# Changing a nanobody's side chains against a MafI family immunity protein

The target was a MafI family immunity protein from Suttonella indologenes, possibly a single domain of it.

Target sequence: MMIARIVRNLKIKNKLLFIFDKYKEQFSKTDLPYFINDEIELVEYGEYAIALENFCSNLYEFNVKIFQEDLEIIKECATLMKLKEETWNFIETI

Starting nanobody: QVQLQESGGGLVQPGGSLRLSCAASGTTDPLRFRGWYRQAPGKERELVASINRFGRIYYAESVEGRFTISRDNVKNTLYLQMNSLKPEDTAMYYCRDYRSDSWGQGTQVTVSS

Structure prediction before any mutation:
């Protein structure tokens, strides 16, 4: 149980960091009150659900579109964390 | 288009309180990411507080512990409760909707002894 939880959390962490790093340059071009670095810091502190929610909100509110494959990664993370579809169902894709 | 109307500003003594309101129209989405900014004479506009779609809140260090942001999803209205006001809080306060990049006209807050 403990080992399985650690593996799941590491999987989530790595996927979130990958997505956040991939899109961080697009956020640096906007006037964002919360930089993507704040979400990366949340991931480093183990606050995965808060980090993902903030990232998804920022994508939508600042008109950042993502590739469909990256949306699938977000969906997978949300499923692993048992988050509702409302976490990501408003995200726009390229 | 999203329209924002601020109200609730005024003249108050140091240590006093004010509650600002920002009514939004032109959208049916009450969870839009919105924030309060302020601009003092001769200074740049600065972020004071914001609340995102999921209810996550940011405060500037200068107001944390004294100001509280909230929203009424039924009235589509954003609030800023300002307590323990200081002369340094004197500014024009603006509401912003991030997705449309819309700003209200502002409401003046003056804290003067």
């Amino acid at each position: 149980m403990m080992i399985a939880r650690i593996v799941r959390n590491l999987k989530i962490k790595n996927k979130l960091l990958f997505i956040f790093d991939k899109y961080k340059e697009q956020f640096s071009k906007t006037d964002l009150p919360y930089f993507i670095n704040d979400e990366i810091e949340l991931v480093e502190y183990g606050e995965y659900a808060i980090a993902l929610e903030n990232f998804c909100s920022n994508l939508y509110e600042f008109n950042v579109k993502i590739f469909q494959e990256d949306l699938e990664i977000i969906k997978e993370c949300a499923t692993l964390m048992k988050l509702k579809e409302e976490t990501w169902n408003f995200i726009e894709t390229i | 288009q999203v329209q924002l109307q601020e109200s609730g500003g005024g003249l108050v003594q140091p240590g006093g309180s004010l509650r600002l309101s920002c009514a939004a129209s032109g959208t049916t989405d009450p969870l839009r990411f919105r924030g309060w900014y302020r601009q003092a004479p001769g200074k740049e506009r600065e972020l004071v507080a914001s609340i995102n779609r999921f209810g996550r809140i940011y405060y500037a260090e200068s107001v944390e512990g004294r100001f509280t942001i909230s929203r009424d999803n039924v009235k589509n209205t954003l609030y800023l409760q300002m307590n323990s006001l200081k002369p340094e809080d004197t500014a024009m306060y603006y509401c912003r909707d991030y997705r449309s990049d819309s700003w209200g006209q502002g409401t003046q807050v003056t804290v003067s002894s």

The target's site was mostly helical, mixing acidic residues (Asp31, Glu53, Glu61), neutral polar ones (Asn54, Ser57, Asn63) and hydrophobic or aromatic ones (Leu32, Phe35, Tyr60, Phe62, Phe90). All structures and outcomes here came from computation, with no affinity measured. Numbering is sequential along each chain, not by an antibody scheme. Each mutant was compared with the current lead, initially the starting nanobody.

## Asp29Ala and Ser50Leu

The predicted effect of Asp29Ala with Ser50Leu on binding was strongly negative. Binder Asp29 in CDR1 had grazed target Tyr60, and Ser50 in CDR2 had hydrogen-bonded to target Tyr34, which leucine's side chain cannot do. The mutant could not be placed reliably, and neither change could be blamed alone.

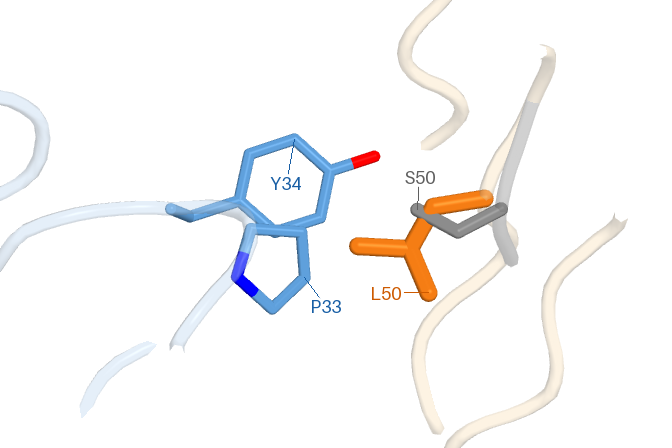
Ser50Leu overlaid on the earlier pose near target Pro33 and Tyr34, with the old side chain gray, the new orange and target residues blue. Only one of the repeated predictions is pictured each time, with dashes for its possible hydrogen bonds; the discussion ignores those that don't recur across predictions.

## Arg99Tyr

Swapping in Arg99Tyr gave a weaker predicted binder. In CDR3, arginine had hydrogen-bonded with target Tyr60, Glu61 and Asn63 and formed a salt bridge to target Glu92. A rigid ring may have suited this polar network poorly, though no dependable pose emerged.

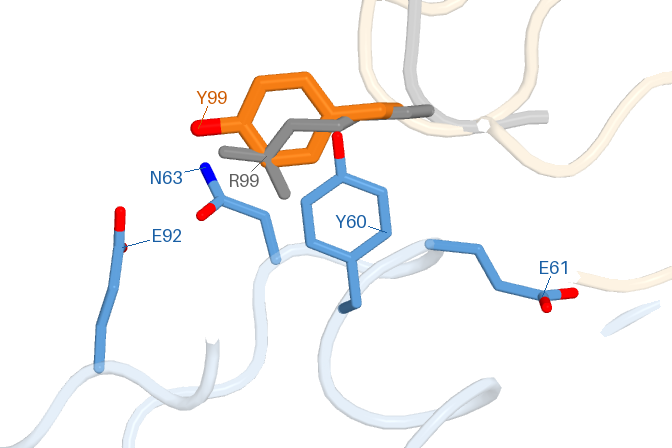
Arg99Tyr beside target Tyr60, Glu61, Asn63 and Glu92.

## Asn52Leu

The model suggested that Asn52Leu left affinity lower than before. This CDR2 asparagine had hydrogen-bonded to target Asn54 and rested against target Ser57. The mutant's placement was uncertain, but losing the polar amide was a plausible cause.

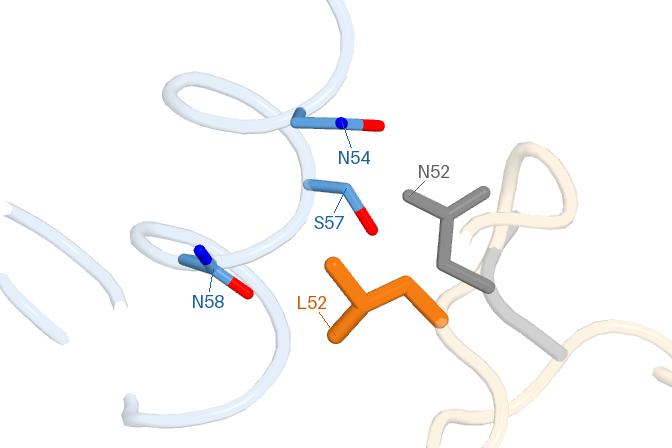
Asn52Leu near target Asn54, Ser57 and Asn58.

## Tyr98Phe

The computed effect of Tyr98Phe was about neutral, so tyrosine stayed. Without its hydroxyl, the CDR3 ring still met target Phe62 and traded target Pro33 for Leu32. Binder Phe33 and Tyr58 switched from target Tyr34 to Phe35. The hydroxyl seemed dispensable.

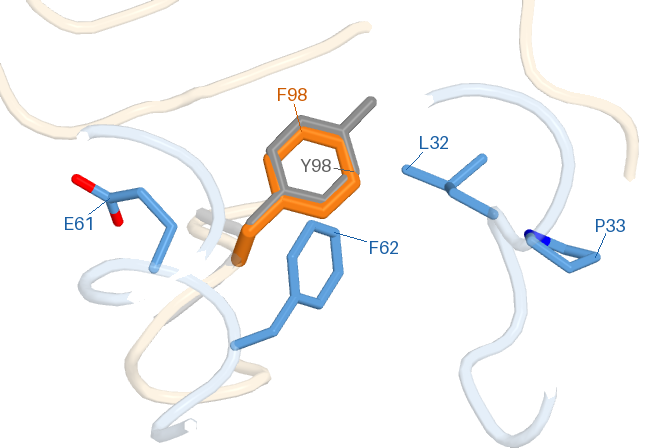
Tyr98Phe among target Leu32, Pro33, Glu61 and Phe62.

## Phe33Gly

With Phe33Gly swapped in, the nanobody ended up a stronger predicted binder and became the current lead. This CDR1 position gave up packing against target Tyr34 and Glu61 but kept its backbone hydrogen bond to the latter. Binder Asp29 and Arg53 gained hydrogen bonds to target Tyr60 and Ser57, respectively. Removing the ring may have let the loops settle closer.

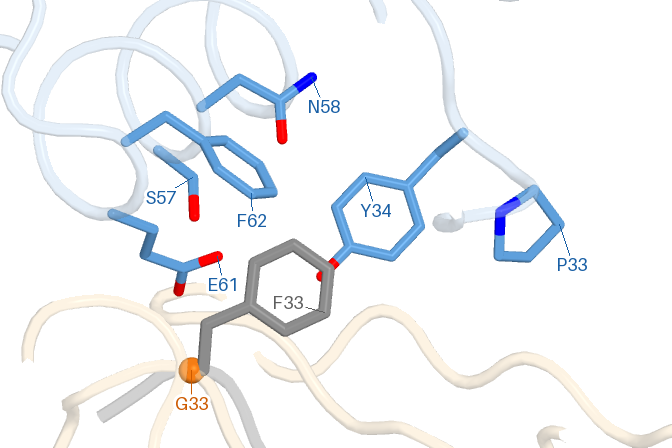
Phe33Gly near target Tyr34, Ser57 and Glu61.

## Arg56His and Arg99Asn

Modelling suggested that Arg56His with Arg99Asn raised affinity, and both were carried forward. In CDR2, His56 replaced a salt bridge to target Glu53 with a hydrogen bond, still lying against target Ile50 and Asn54. Binder Asn99 lacked the bridge to target Glu92 but preserved hydrogen bonds with target Tyr60, Glu61 and Asn63. Binder Arg32 replaced Asp29 in bonding to target Tyr60. Shorter polar side chains apparently sufficed, although their separate contributions were unknown.

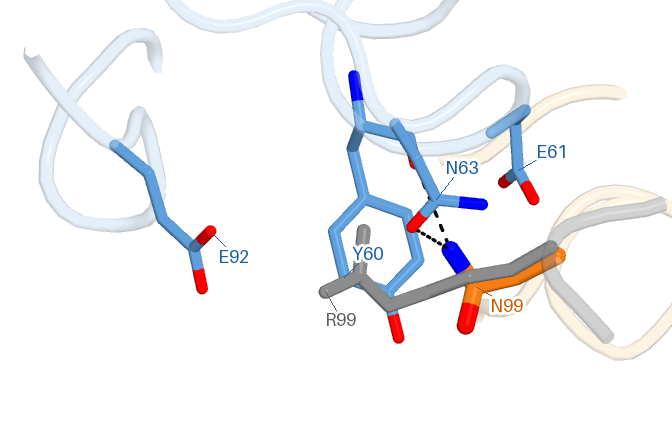
Arg99Asn beside target Tyr60, Glu61, Asn63 and Glu92.

## His56Arg and Asn99Lys

The predicted effect of His56Arg with Asn99Lys was negative. Binder Arg56 regained its salt bridge to target Glu53, and Lys99 kept asparagine's hydrogen-bond partners. However, binder Arg32 lost its bond to target Tyr60, and binder Tyr98 left target Glu61. Extra positive charge was thus no guarantee of improvement, even against an acidic surface.

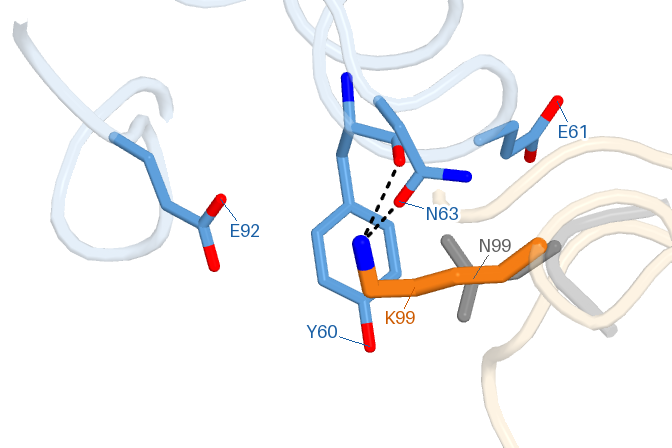
Asn99Lys beside target Tyr60, Glu61, Asn63 and Glu92.

## Arg32Asn and Gly33Ser

Introducing Arg32Asn and Gly33Ser made the binder weaker in the model. Binder Ser33 added hydrogen bonds to target Ser57 and Glu61, but the shorter Asn32 only brushed target Tyr60, and binder Asn99 lost its bond to target Asn63. The losses may have outweighed the gains.

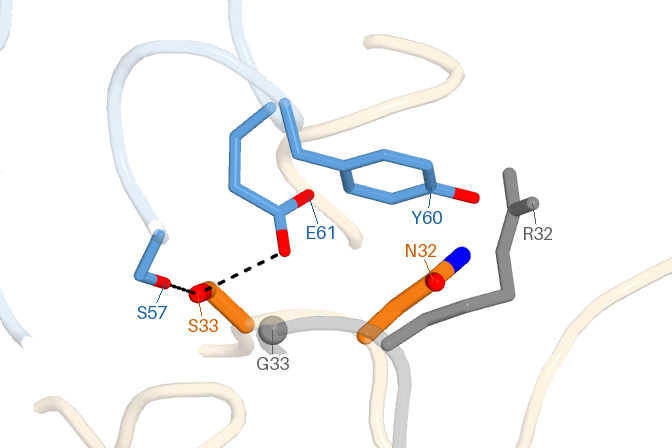
Gly33Ser and Arg32Asn near target Ser57, Tyr60 and Glu61.

## Arg53Lys and Phe54Tyr

The model put affinity lower after Arg53Lys with Phe54Tyr. Both CDR2 positions kept their partners. Binder Lys53 also reached target Tyr60, while binder Tyr54 added target Cys56 and a hydrogen bond to the target's Thr87 backbone. Binder Asp29 took over Arg32's bond to target Tyr60. These contacts did not clearly explain the decline.

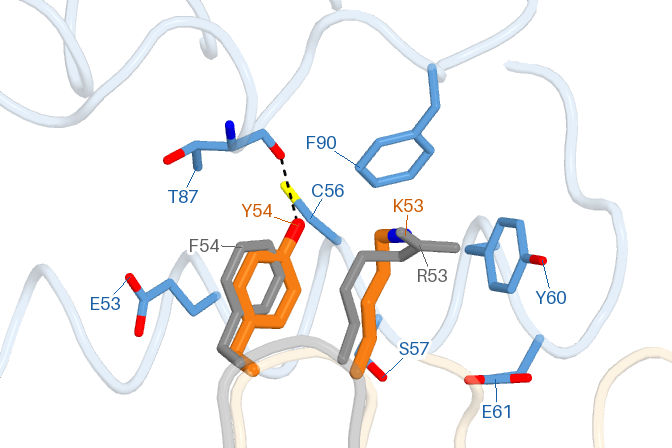
Phe54Tyr and Arg53Lys near target Cys56, Tyr60, Thr87 and Phe90.

## Gly33Phe and Asn99Lys

Together, Gly33Phe and Asn99Lys had a negative computed effect on binding. The restored ring lay against target Phe35 and Glu61, and lysine matched asparagine's contacts. As in the earlier Lys99 mutant, binder Arg32 and Tyr98 lost their respective contacts with target Tyr60 and Glu61, though neither mutant isolated lysine's role.

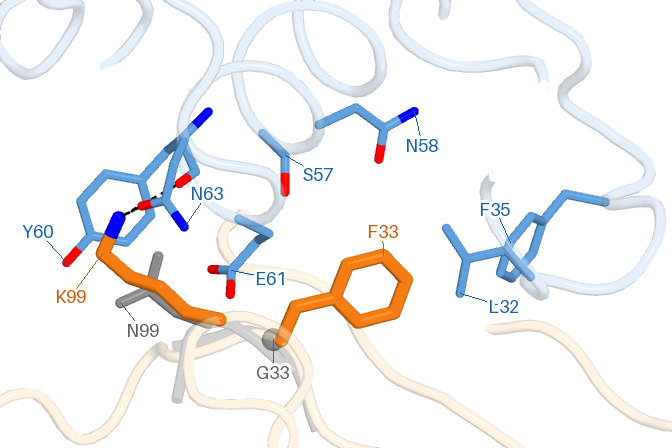
Asn99Lys and Gly33Phe near target Phe35, Tyr60, Glu61 and Asn63.

## Phe54Asp and Arg96Gln

Swapping in Phe54Asp and Arg96Gln produced a far weaker predicted binder, with no trustworthy pose. Binder Phe54 had nestled among target Glu53, Ser57, Thr87 and Phe90, whereas Arg96 in CDR3 had no consistent partner in the current lead. Aspartate probably sacrificed packing and repelled target Glu53, although glutamine may also have contributed.

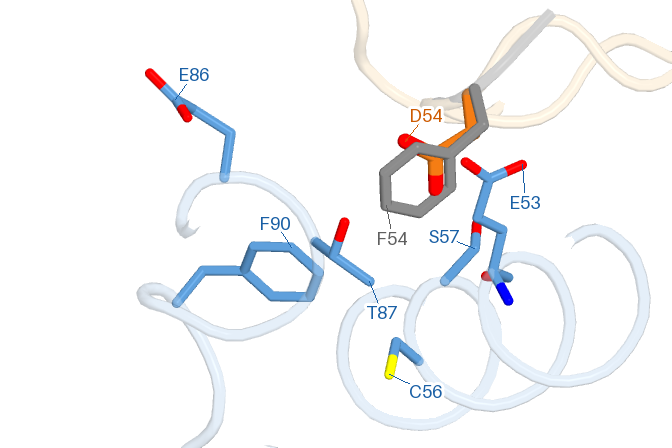
Phe54Asp overlaid on the earlier pose near target Glu53, Ser57, Thr87 and Phe90.

## His56Lys

The model suggested that His56Lys reduced affinity. Lysine still touched target Asn54 but lost histidine's packing against target Ile50 and hydrogen bond to target Glu53. A compact polar ring seemed more useful here than a flexible positive chain.

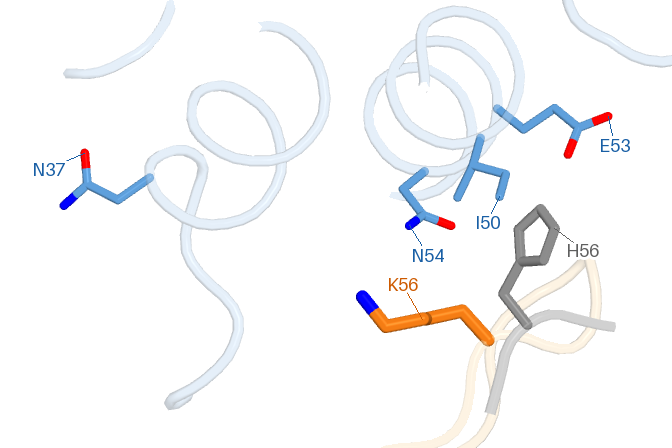
His56Lys near target Asn37, Ile50, Glu53 and Asn54.

## Phe54Gly

The predicted effect of Phe54Gly was strongly negative. The ring's packing vanished, leaving only a backbone hydrogen bond to target Ser57, and binder His56 lost its hold on target Ile50 and Glu53. This single change suggested that the ring anchored the surrounding loop.

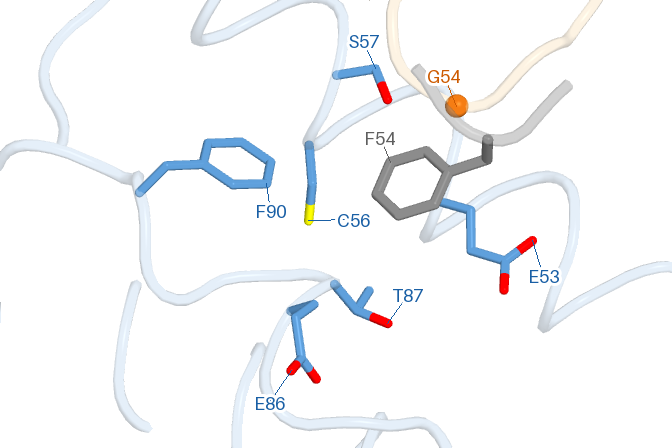
Phe54Gly near target Glu53, Ser57, Thr87 and Phe90.

## Tyr58Leu

With Tyr58Leu, the nanobody was predicted to bind much like the current lead, which was retained. The CDR2 tyrosine had lacked a stable contact, whereas leucine met target Pro33 and Tyr34 and hydrogen-bonded to the latter through its backbone. The added contacts brought no evident benefit.

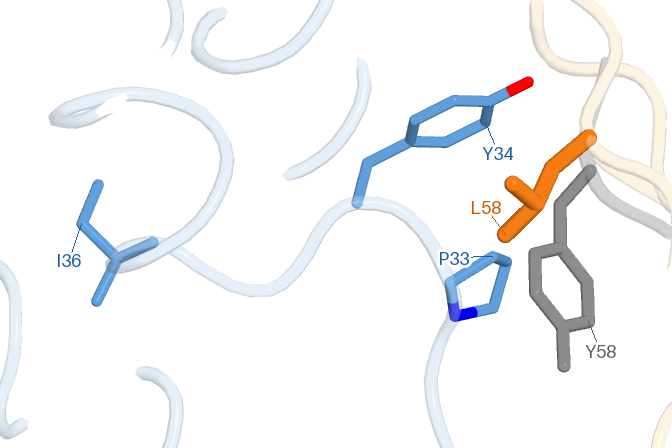
Tyr58Leu beside target Pro33, Tyr34 and Ile36.

## Ser50Lys

Modelling suggested that Ser50Lys left affinity higher, and this mutant became the current lead. Serine had only skimmed target Phe35. Lysine lay against target Leu32 and Phe35 and formed a salt bridge to target Glu61, so its hydrocarbon stem and charged tip probably both found suitable partners. Binder His56 gained a hydrogen bond to target Asn54, while binder Gly33 and Asn99 each lost a backbone bond to target Glu61.

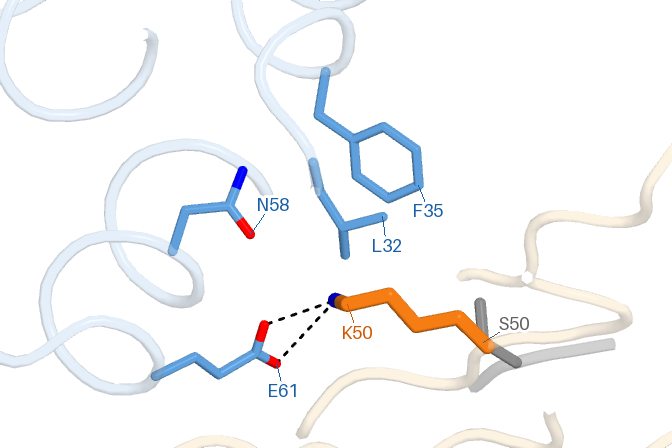
Ser50Lys among target Leu32, Phe35, Asn58 and Glu61.

## Arg32Asp

The computed effect of Arg32Asp on binding was negative. The hydrogen bond to target Tyr60 disappeared, and the short, acidic replacement found no lasting partner. Binder Lys50 also left target Phe35. New contacts elsewhere apparently did not compensate.

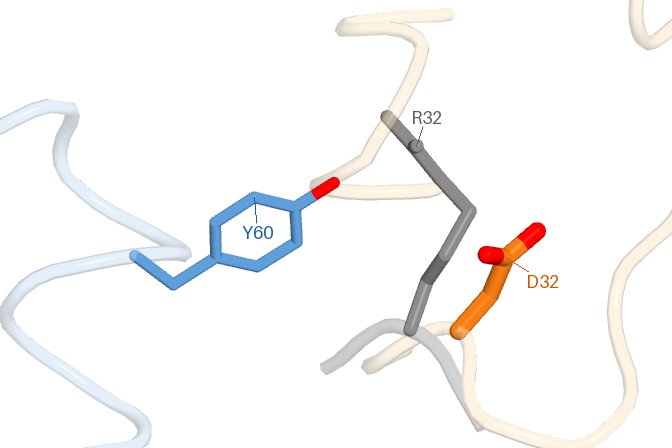
Arg32Asp beside target Tyr60.

## Tyr58Asp

Swapping in Tyr58Asp left a far weaker predicted binder that could not be positioned reliably. In the current lead, binder Tyr58 rested against target Phe35. Since leucine had been tolerated earlier, this position probably needed hydrophobic bulk or disfavored negative charge.

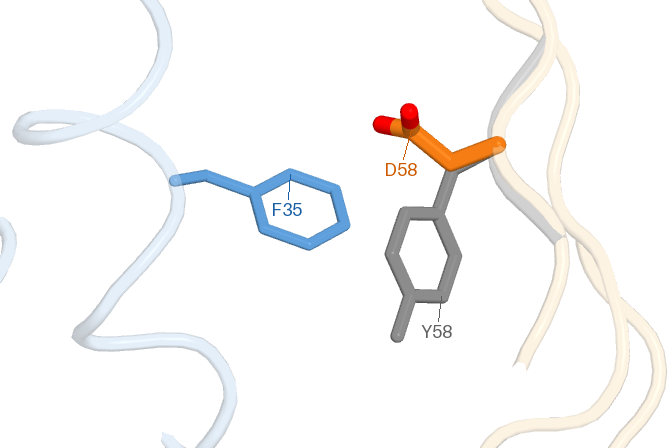
Tyr58Asp overlaid on the earlier pose beside target Phe35.

## Tyr58Asp and Tyr98Phe

The model suggested that Tyr58Asp with Tyr98Phe left affinity far lower. The pose shifted, binder Asp58 had no persistent contact, and binder Phe98 kept target Leu32 but lost target Glu61 and Phe62. Given the earlier single changes, aspartate was the likelier cause.

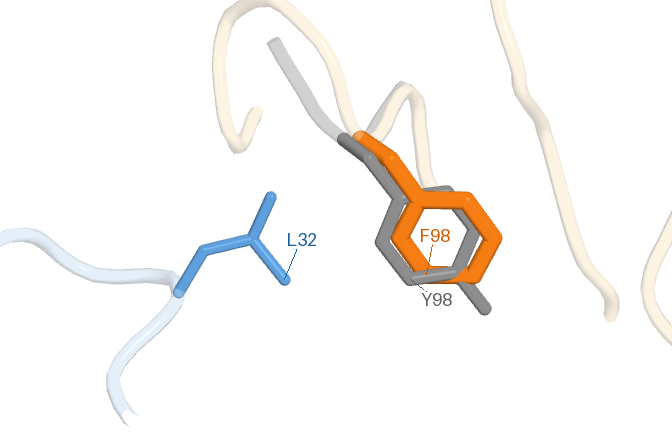
Tyr98Phe beside target Leu32, with the old binder overlaid on the new pose.

## The resulting design and the target's preferences

The best design carried Phe33Gly, Ser50Lys, Arg56His and Arg99Asn. It was predicted to bind far better than the starting nanobody, with a confidently modelled interface.

Final sequence: QVQLQESGGGLVQPGGSLRLSCAASGTTDPLRGRGWYRQAPGKERELVAKINRFGHIYYAESVEGRFTISRDNVKNTLYLQMNSLKPEDTAMYYCRDYNSDSWGQGTQVTVSS

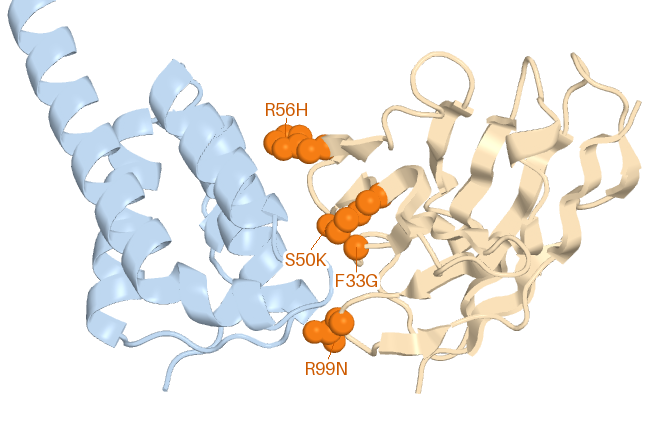
The whole complex, with the target pale blue, the binder pale orange and side chains differing from the start as orange spheres.

The predictions favored an interface carried largely by the binder's CDR2: phenylalanine at 54 against target Thr87 and Phe90, histidine at 56 bonding to target Glu53, and asparagine at 52 bonding to target Asn54. Lysine at binder position 50 spanned target Leu32, Phe35 and Glu61, and position 58 suited a sizeable uncharged side chain.

Elsewhere in the binder, they favored glycine at 33, arginine at 32 to reach target Tyr60, an aromatic ring at 98 against target Phe62, and asparagine at 99, whose benefit was seen only together with His56. They argued against removing the ring at 54, placing aspartate at 32 or 58, or using leucine at 52, lysine at 56 or tyrosine at 99. Added positive charge was favored only where the side chain's shape also appeared to fit.